# Reshaping a minibinder against an IS110 family transposase

The binder covers a mostly helical surface of an IS110 family transposase, where hydrophobic and aromatic side chains lie among polar and charged ones. It is a 65-residue minibinder with three helices.

Target sequence: MGAEQNLKEWKPLGNFFYDLRILTRQHEVLQKNITSEKNRLHAAETAARQVKIELTQIKQLITFLKKQLAIIEVEIHKMIETNPTYKDKFARVCKLHGIATLSAATIIAETGGFELFENYKQVVSYAGYDVVENQSGKTSRQN

Starting binder: NDDDDEDDEEADRRLLRRVQRLVRAGRSGRMSPNEAFVRSLMLFADAIRRGQPRAKRLAYQFANQ

Predicted structure:
């Protein structure tokens, strides 16, 4: 019985971040596939002999992958813009850090939260801090 | 099993070295501090996406310093 599900019980932050991670990873897969097919096309076009059906099929696949990429980009933007809990947090991150929505979405989905963006001044302005200096074992490289 | 741990530690060391270069670029003025920070977070996100097991913890250690 799901009587309360129609009361705008928006799925909690777990579902949002889970879905966002899936979409941003799908975006990366499509980008990698497009790059791979473009490399195949270049190799086929510069080969000693070109075979027309091969070139045609590679070009058609690239066109299809680009259409799917555009769909995923729209879905990511829509998912963020329609989420009342996170819409303004995303907008603030993008504005303060001068980064695209997709970049912010990728970082937040993989790392699990917005808190990482709150400490940027501490990391860069903090004198003497060096993440590499905390290694164990062998000596760190000197610059 | 021991080889897997050493590979993970090497991957962590490589990741942190790349982050260190970005931090130094931001501090030296070769790159804006904000750009250096965002690119560092992208490196951690890429490592998490590839399944590097401690990368998420390293991202939080980086940001909470």
């Amino acid at each position: 019985m799901g009587a309360e599900q129609n009361l705008k019980e928006w799925k909690p932050l777990g579902n949002f971040f889970y879905d966002l991670r899936i979409l941003t990873r799908q975006h990366e897969v499509l980008q990698k596939n497009i790059t791979s097919e473009k490399n195949r096309l270049h190799a086929a076009e510069t080969a000693a002999r070109q075979v027309k059906i091969e070139l045609t099929q590679i070009k058609q696949l690239i066109t299809f992958l680009k259409k799917q990429l555009a769909i995923i980009e729209v879905e990511i933007h829509k998912m963020i813009e329609t989420n009342p809990t996170y819409k303004d947090k995303f907008a603030r991150v993008c504005k303060l850090h001068g980064i695209a929505t997709l970049s912010a979405a990728t970082i937040i989905a993989e790392t699990g939260g917005f808190e990482l963006f709150e400490n940027y001044k501490q990391v860069v302005s903090y004198a003497g801090y060096d993440v590499v200096e905390n290694q164990s074992g062998k000596t760190s490289r000197q610059n | 099993n021991d080889d897997d741990d050493e590979d993970d530690e090497e991957a962590d060391r490589r990741l942190l070295r790349r982050v260190q270069r970005l931090v130094r670029a931001g501090r030296s003025g070769r790159m804006s501090p904000n750009e250096a920070f965002v690119r560092s977070l992208m490196l951690f996100a890429d490592a998490i996406r590839r399944g590097q097991p401690r990368a998420k913890r390293l991202a939080y250690q980086f940001a909470n310093q």

At the start, binder helix 2 runs from target His97 past Ile107 to Glu28, while helix 3 lies against target Leu116. All structures and binding changes here come from computation, not experiment. Each trial makes replacements in the working design, the best binder so far, and is compared with it.

1. Q: What do p.Arg13His in helix 1 and p.Met42Gln in helix 2 do? A: Predicted affinity is lower, so neither is kept. Binder Met42 rests against target Thr106 and Ile107, whereas glutamine retains only Ile107, perhaps because an amide suits this patch poorly. Binder position 13 had little contact to lose.

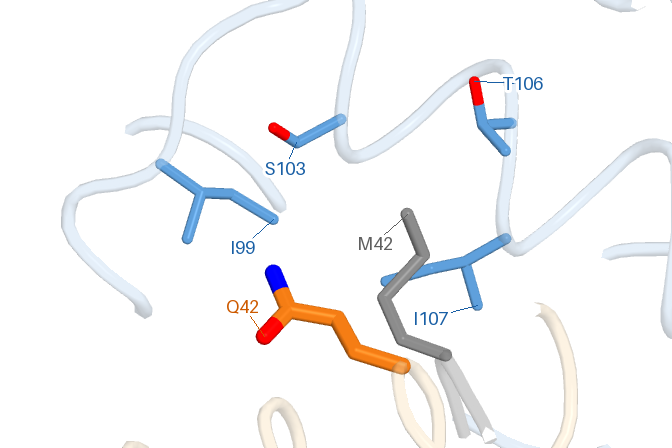
The p.Met42Gln site, with the old side chain gray, the new one orange, and target Ile99, Ser103, Thr106 and Ile107 blue. The close-ups each come from a single predicted structure, whose polar contacts are dashed; some don't hold up in repeat predictions, and the text doesn't count them.

2. Q: How do p.Asn34Arg and p.Met42His, both in helix 2, fare? A: They are predicted to be damaging and are dropped. Binder Arg34 hydrogen-bonds to target Tyr120 instead of His97. The new histidine leaves target Thr106 and Ile107 for Ile99 as the binder shifts.

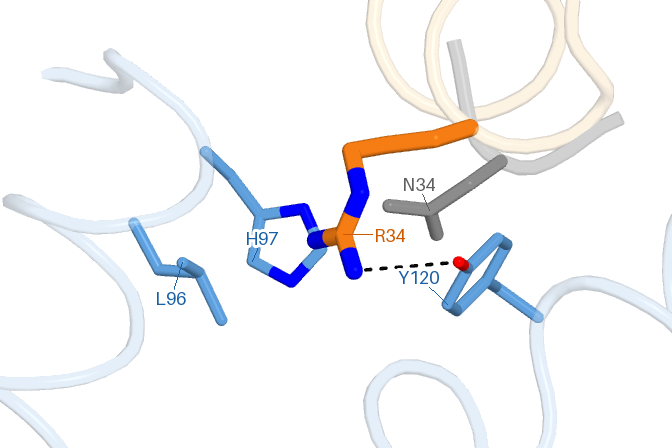
The p.Asn34Arg site near target His97 and Tyr120, with the old binder overlaid on the new pose.

3. Q: What about p.Leu16Gln in helix 1 with p.Asp46Leu in helix 2? A: The pair is predicted to be advantageous and is kept. Binder Leu16 only grazed the target, but glutamine hydrogen-bonds with target Tyr126, which neighboring helix 1 residues now also reach. Binder position 46 has no stable contact either way.

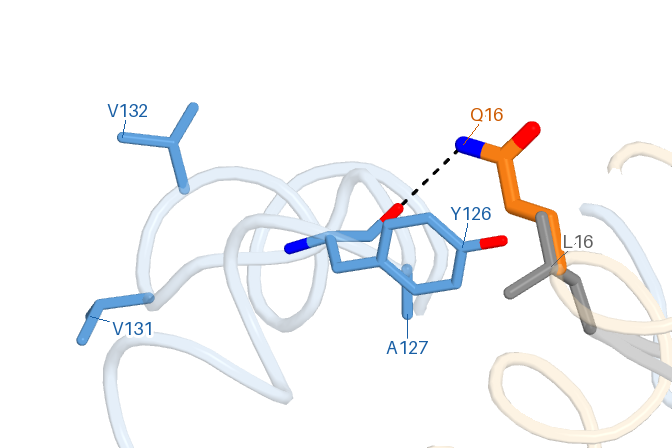
The p.Leu16Gln site beside target Tyr126, Ala127 and Val132.

4. Q: What follows from p.Gln20Arg and p.Val23Ile in helix 1, plus p.Met42Arg? A: Predicted affinity is far lower, and the set is discarded. The binder cannot be placed reliably. Putting a charge where methionine met target Ile107 is one plausible cause.

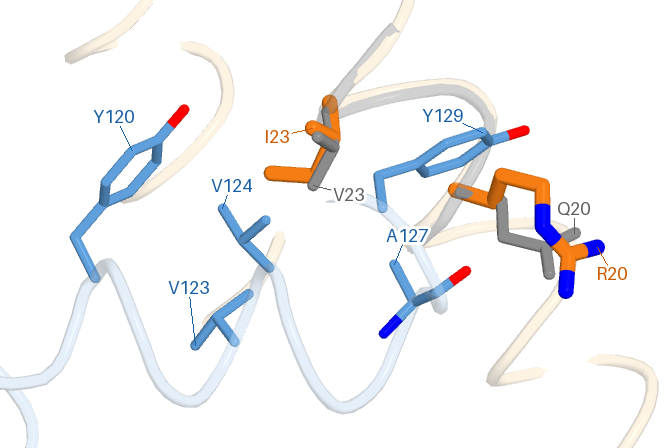
The p.Gln20Arg and p.Val23Ile sites near target Val124, Ala127 and Tyr129, overlaid on the earlier pose.

5. Q: How do p.Gln16Leu, p.Val23Tyr and helix 2's p.Phe44Ile compare? A: They are predicted to be tolerated, with about the same affinity, so the working design stays. Several contacts with target Tyr126 disappear, suggesting that they are dispensable.

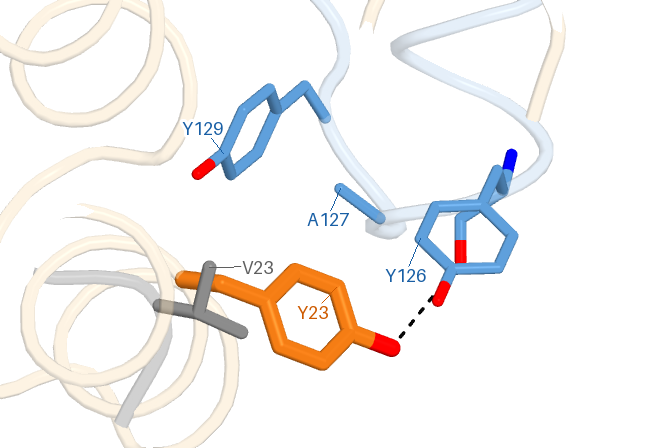
The p.Val23Tyr site near target Tyr126, Ala127 and Tyr129, with the old binder overlaid on the new pose.

6. Q: What happens with p.Asn34Gln plus p.Lys56Leu and p.Arg57Glu in helix 3? A: Predicted affinity is higher, and all three carry forward. Binder Gln34 trades target His97 for Tyr120, while binder Glu57 has no lasting partner. Unlike the lysine, binder Leu56 meets target Thr111, and binder Tyr60 settles against target Glu115 and Leu116. Better helix 3 packing may outweigh the helix 1 contacts lost.

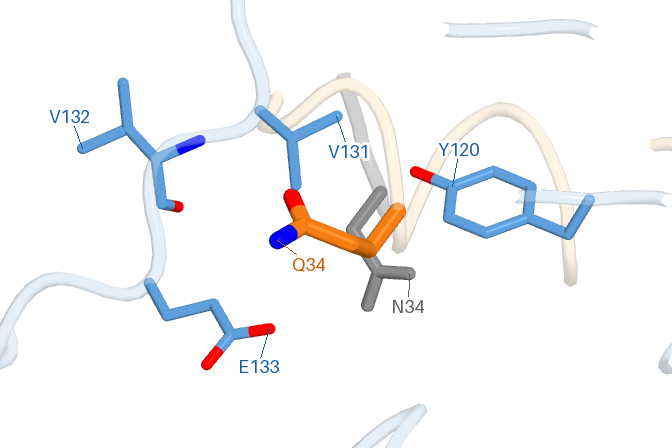
The p.Asn34Gln site near target Tyr120 and Val132, with the old binder overlaid on the new pose.

7. Q: What comes of p.Gln16Leu, p.Leu46Asp and helix 2's p.Phe37Tyr? A: The set is predicted to be damaging and is dropped. Binder Phe37 lay against target His97 and Tyr120; tyrosine instead meets Val123 and hydrogen-bonds to the Leu116 backbone. The other two replacements undo trial 3, and binder Ile48 and Arg49 each lose contacts, so the cause is unclear.

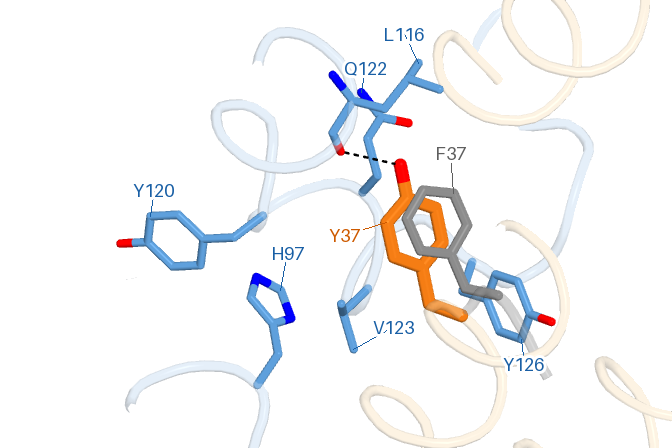
The p.Phe37Tyr site among target His97, Leu116, Tyr120 and Val123.

8. Q: What is the effect of p.Met42Val, p.Glu57Asn and the loop replacement p.Arg54Ala? A: Predicted affinity falls steeply, and none is kept. No dependable pose emerges. Only the methionine had stable target contacts, so short, branched valine may fail to fill its place.

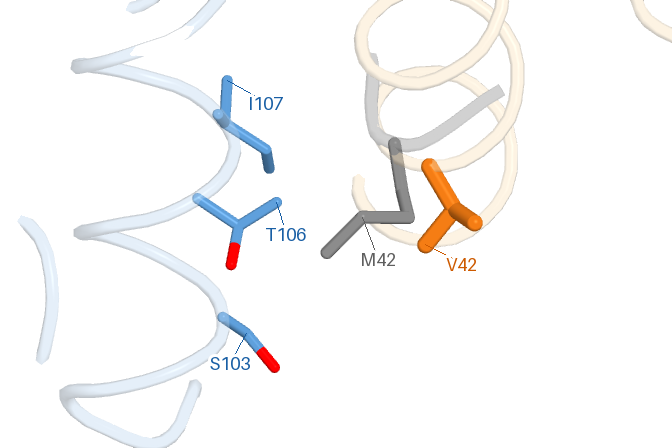
The p.Met42Val site by target Ser103, Thr106 and Ile107, overlaid on the earlier pose.

9. Q: Where do p.Gln20Asn, p.Phe37Tyr and p.Glu57Ala lead? A: They are predicted to be severely damaging and are discarded. The binder's placement becomes uncertain. Its positions 20 and 57 had no regular partners, and the contacts do not explain the drop.

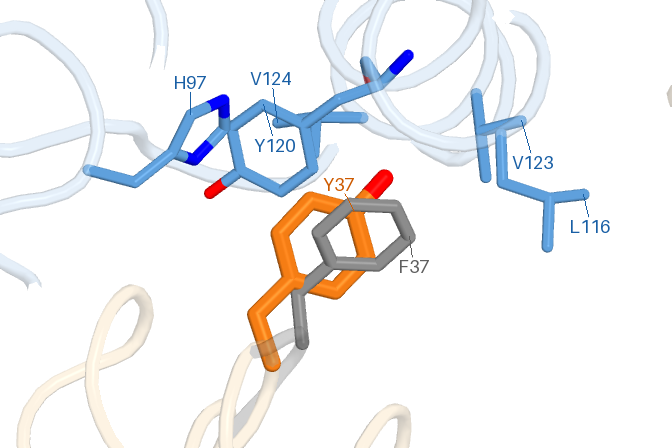
The p.Phe37Tyr site near target His97, Leu116 and Tyr120, overlaid on the earlier pose.

10. Q: What about p.Phe37Tyr with p.Asp4Asn in helix 1 and p.Glu35Gln in helix 2? A: Predicted affinity is higher, and this becomes the working design. Binder Tyr37 leaves target His97, keeps Tyr120, adds Gln122 and Val123, and hydrogen-bonds to the Leu116 backbone. The other replacements remove negative charges without making stable contacts. Given trials 7 and 9, any benefit from tyrosine seems to depend on context.

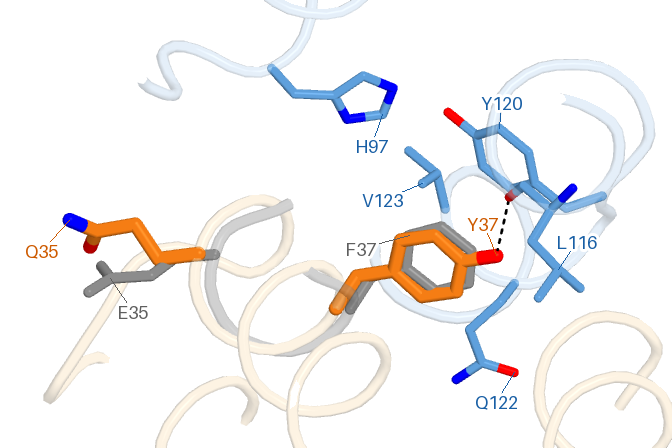
The p.Phe37Tyr and p.Glu35Gln sites with target Leu116, Tyr120, Gln122 and Val123.

11. Q: How do p.Val23Leu, p.Gln34Tyr and p.Leu46Phe fare? A: Predicted affinity is much lower, so they are dropped. The pose is unreliable. Binder Gln34 had hydrogen-bonded to target His97, and a bulky ring may not fit there.

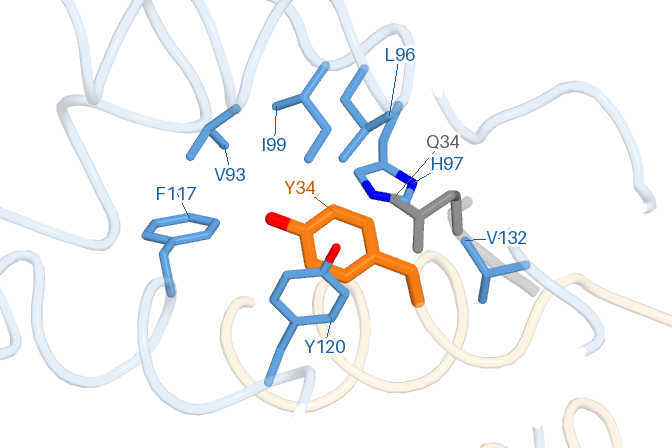
The p.Gln34Tyr site near target Leu96, His97 and Tyr120.

12. Q: What do p.Tyr37His and p.Leu41Tyr do in helix 2? A: They are predicted to be strongly damaging and are not kept. Binder His37 loses the tyrosine's contacts. Binder Tyr41 retains leucine's partners, target Ile107, Leu116 and Phe117, and adds a backbone hydrogen bond to Leu116, which apparently cannot compensate.

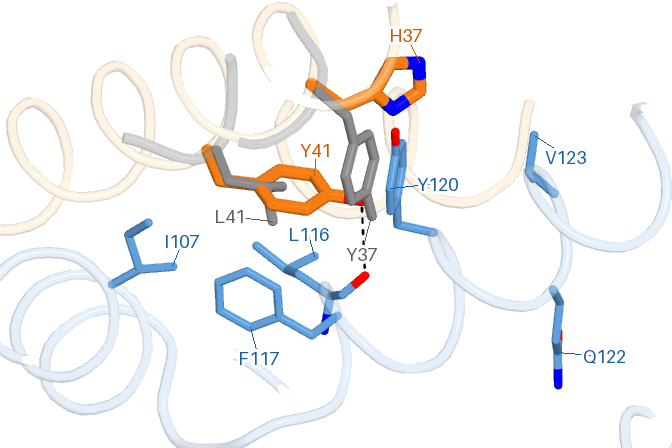
The p.Leu41Tyr and p.Tyr37His sites with target Ile107, Leu116, Phe117 and Tyr120.

13. Q: What results from p.Arg49Lys in helix 2 with p.Ala59Tyr and p.Phe62Tyr in helix 3? A: Predicted affinity drops sharply, and the working design stands. No trustworthy pose is found. Binder Arg49 had formed salt bridges with target Glu28 and Glu110 and a hydrogen bond with Thr24, a network lysine may not sustain.

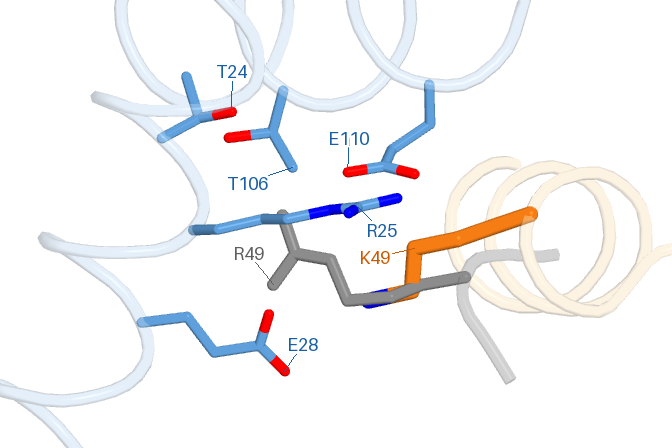
The p.Arg49Lys site near target Thr24, Glu28 and Glu110.

14. Q: And p.Arg49Lys and p.Phe62Tyr with p.Gln65His at the C-terminus? A: This set is predicted to be highly damaging and is discarded. Lysine keeps the salt bridge to target Glu28 but loses the Glu110 bridge and the Thr24 bond, suggesting that arginine's broader charged group matters. Binder His65 reaches target Tyr126, while binder Tyr62 has no stable partner.

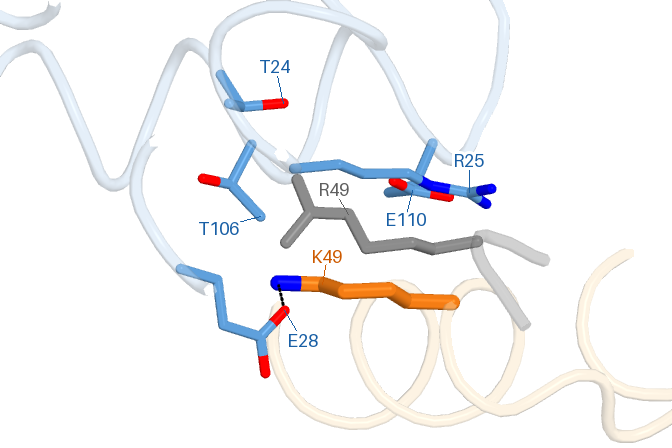
The p.Arg49Lys site with target Thr24, Arg25, Glu28 and Glu110.

15. Q: How does helix 2 respond to p.Gln34Thr and p.Ala45Tyr? A: Predicted affinity is far lower, and both are dropped. The binder has no clear placement. Its small Ala45 sat against target Ile107 and Glu110, where tyrosine probably lacks room.

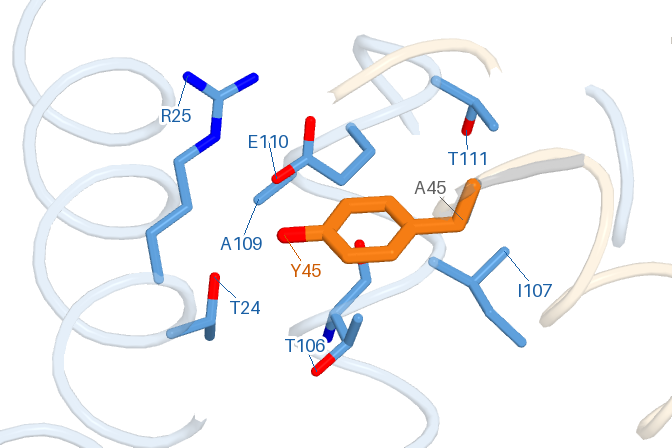
The p.Ala45Tyr site by target Ile107 and Glu110, overlaid on the earlier pose.

16. Q: What about p.Met42Phe, p.Gln65Met and helix 3's p.Ala63Leu? A: They are predicted to be very damaging and are left behind. Phenylalanine keeps the partners of binder Met42, and binder Leu63 presses against target Leu116 and Asn119, but binder Tyr60 loses its packing against target Glu115. Added bulk may displace the binder, though the contacts hardly explain so large a loss.

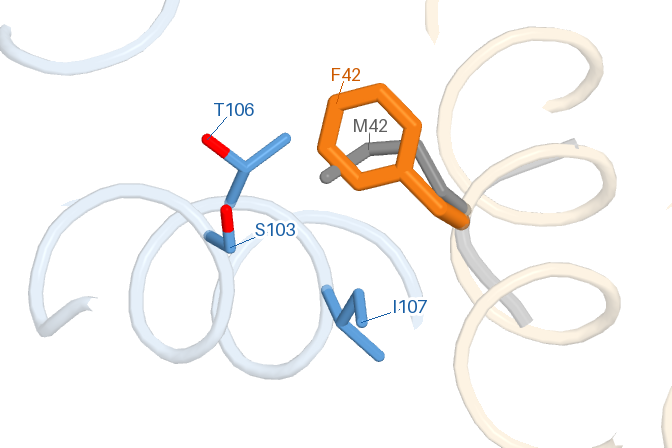
The p.Met42Phe site against target Ser103, Thr106 and Ile107.

17. Q: What follows from p.Gln34Asn, p.Gln35Thr and p.Tyr37Phe? A: Predicted affinity is lower, so nothing changes. Binder Asn34 hydrogen-bonds to target His97 and Tyr120, but phenylalanine has no hydroxyl for the Leu116 backbone. This supports a role for that bond without isolating it.

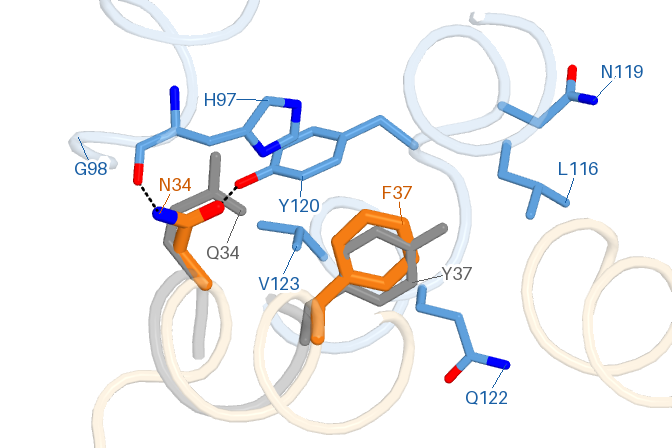
The p.Tyr37Phe and p.Gln34Asn sites with target His97, Leu116 and Tyr120.

18. Q: How does helix 3 take p.Leu56Phe, p.Tyr60Ala and p.Ala63Leu? A: The trio is predicted to be severely damaging and is dropped. The complex cannot be modelled with confidence. Alanine removes a side chain that hydrogen-bonded to target Glu115 and covered Leu116, while the two larger residues may crowd the interface.

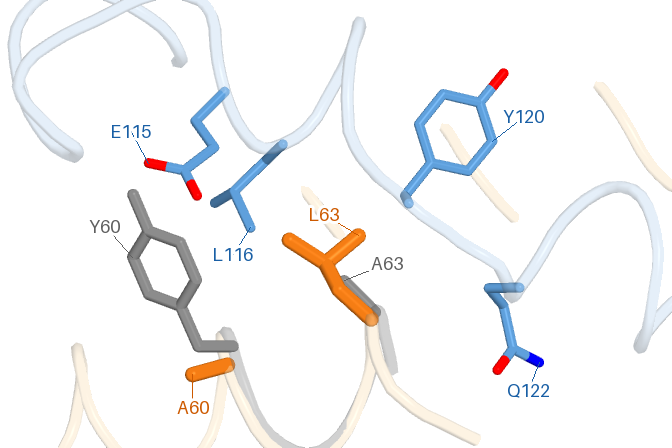
The p.Ala63Leu and p.Tyr60Ala sites near target Glu115 and Leu116, overlaid on the earlier pose.

19. Q: What do p.Tyr37Phe and p.Arg49Asn do together? A: Predicted affinity is much lower, and neither is kept. The pose is uncertain, plausibly because the binder gives up both the hydroxyl that reached target Leu116 and the charge that paired with Glu28 and Glu110.

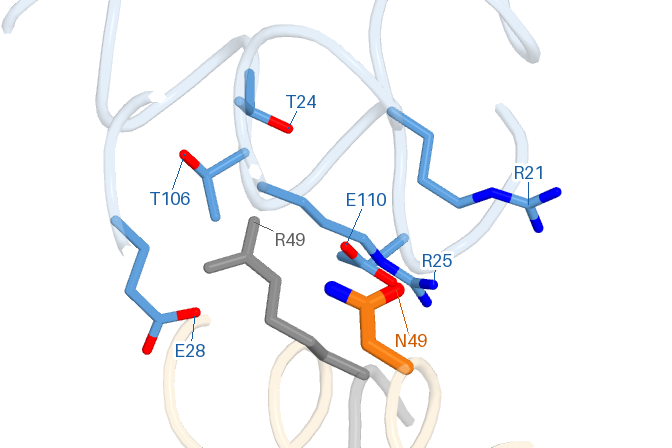
The p.Arg49Asn site near target Thr24, Glu28 and Glu110, overlaid on the earlier pose.

The best design overall comes from trial 10, with far higher predicted affinity than the start and a confidently modelled interface. It carries p.Asp4Asn, p.Leu16Gln, p.Asn34Gln, p.Glu35Gln, p.Phe37Tyr, p.Asp46Leu, p.Lys56Leu and p.Arg57Glu.

Final binder: NDDNDEDDEEADRRLQRRVQRLVRAGRSGRMSPQQAYVRSLMLFALAIRRGQPRALELAYQFANQ

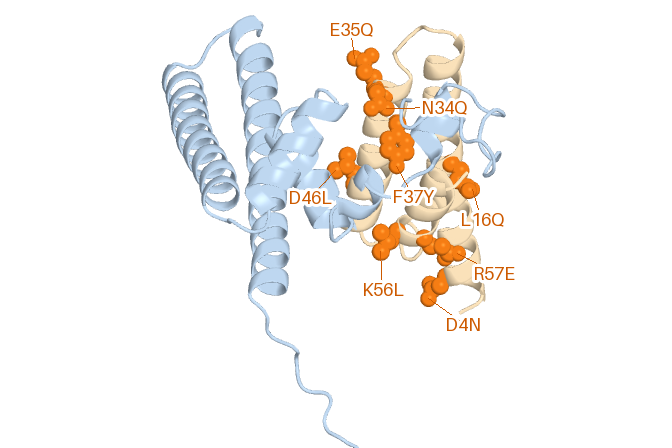
The final complex, with the target pale blue, the binder pale orange and side chains that differ from the start as orange spheres.

Because replacements always came in groups, this target's preferences at single positions are inferences. The predictions favor an interface carried by a hydrophobic face of binder helix 2. There, binder Leu41 covers target Ile107, Leu116 and Phe117, flexible binder Met42 lies across target Ser103, Thr106 and Ile107, and small binder Ala45 allows a close approach.

Polar anchors are favored at both ends of that face. At one end, binder Gln34 bonds to target His97, and binder Tyr37, in a suitable context, reaches the target Leu116 backbone. At the other, binder Arg49 bridges target Glu28 and Glu110. Helix 3 adds nonpolar Leu56 against target Thr111 and aromatic Tyr60 against target Glu115 and Leu116.

The predictions argue against replacing binder Met42 or Arg49, putting large rings at binder positions 34, 41 or 45, and stripping the ring from binder Tyr60. They give little reason to preserve helix 1's hydrogen bonds to target Tyr126.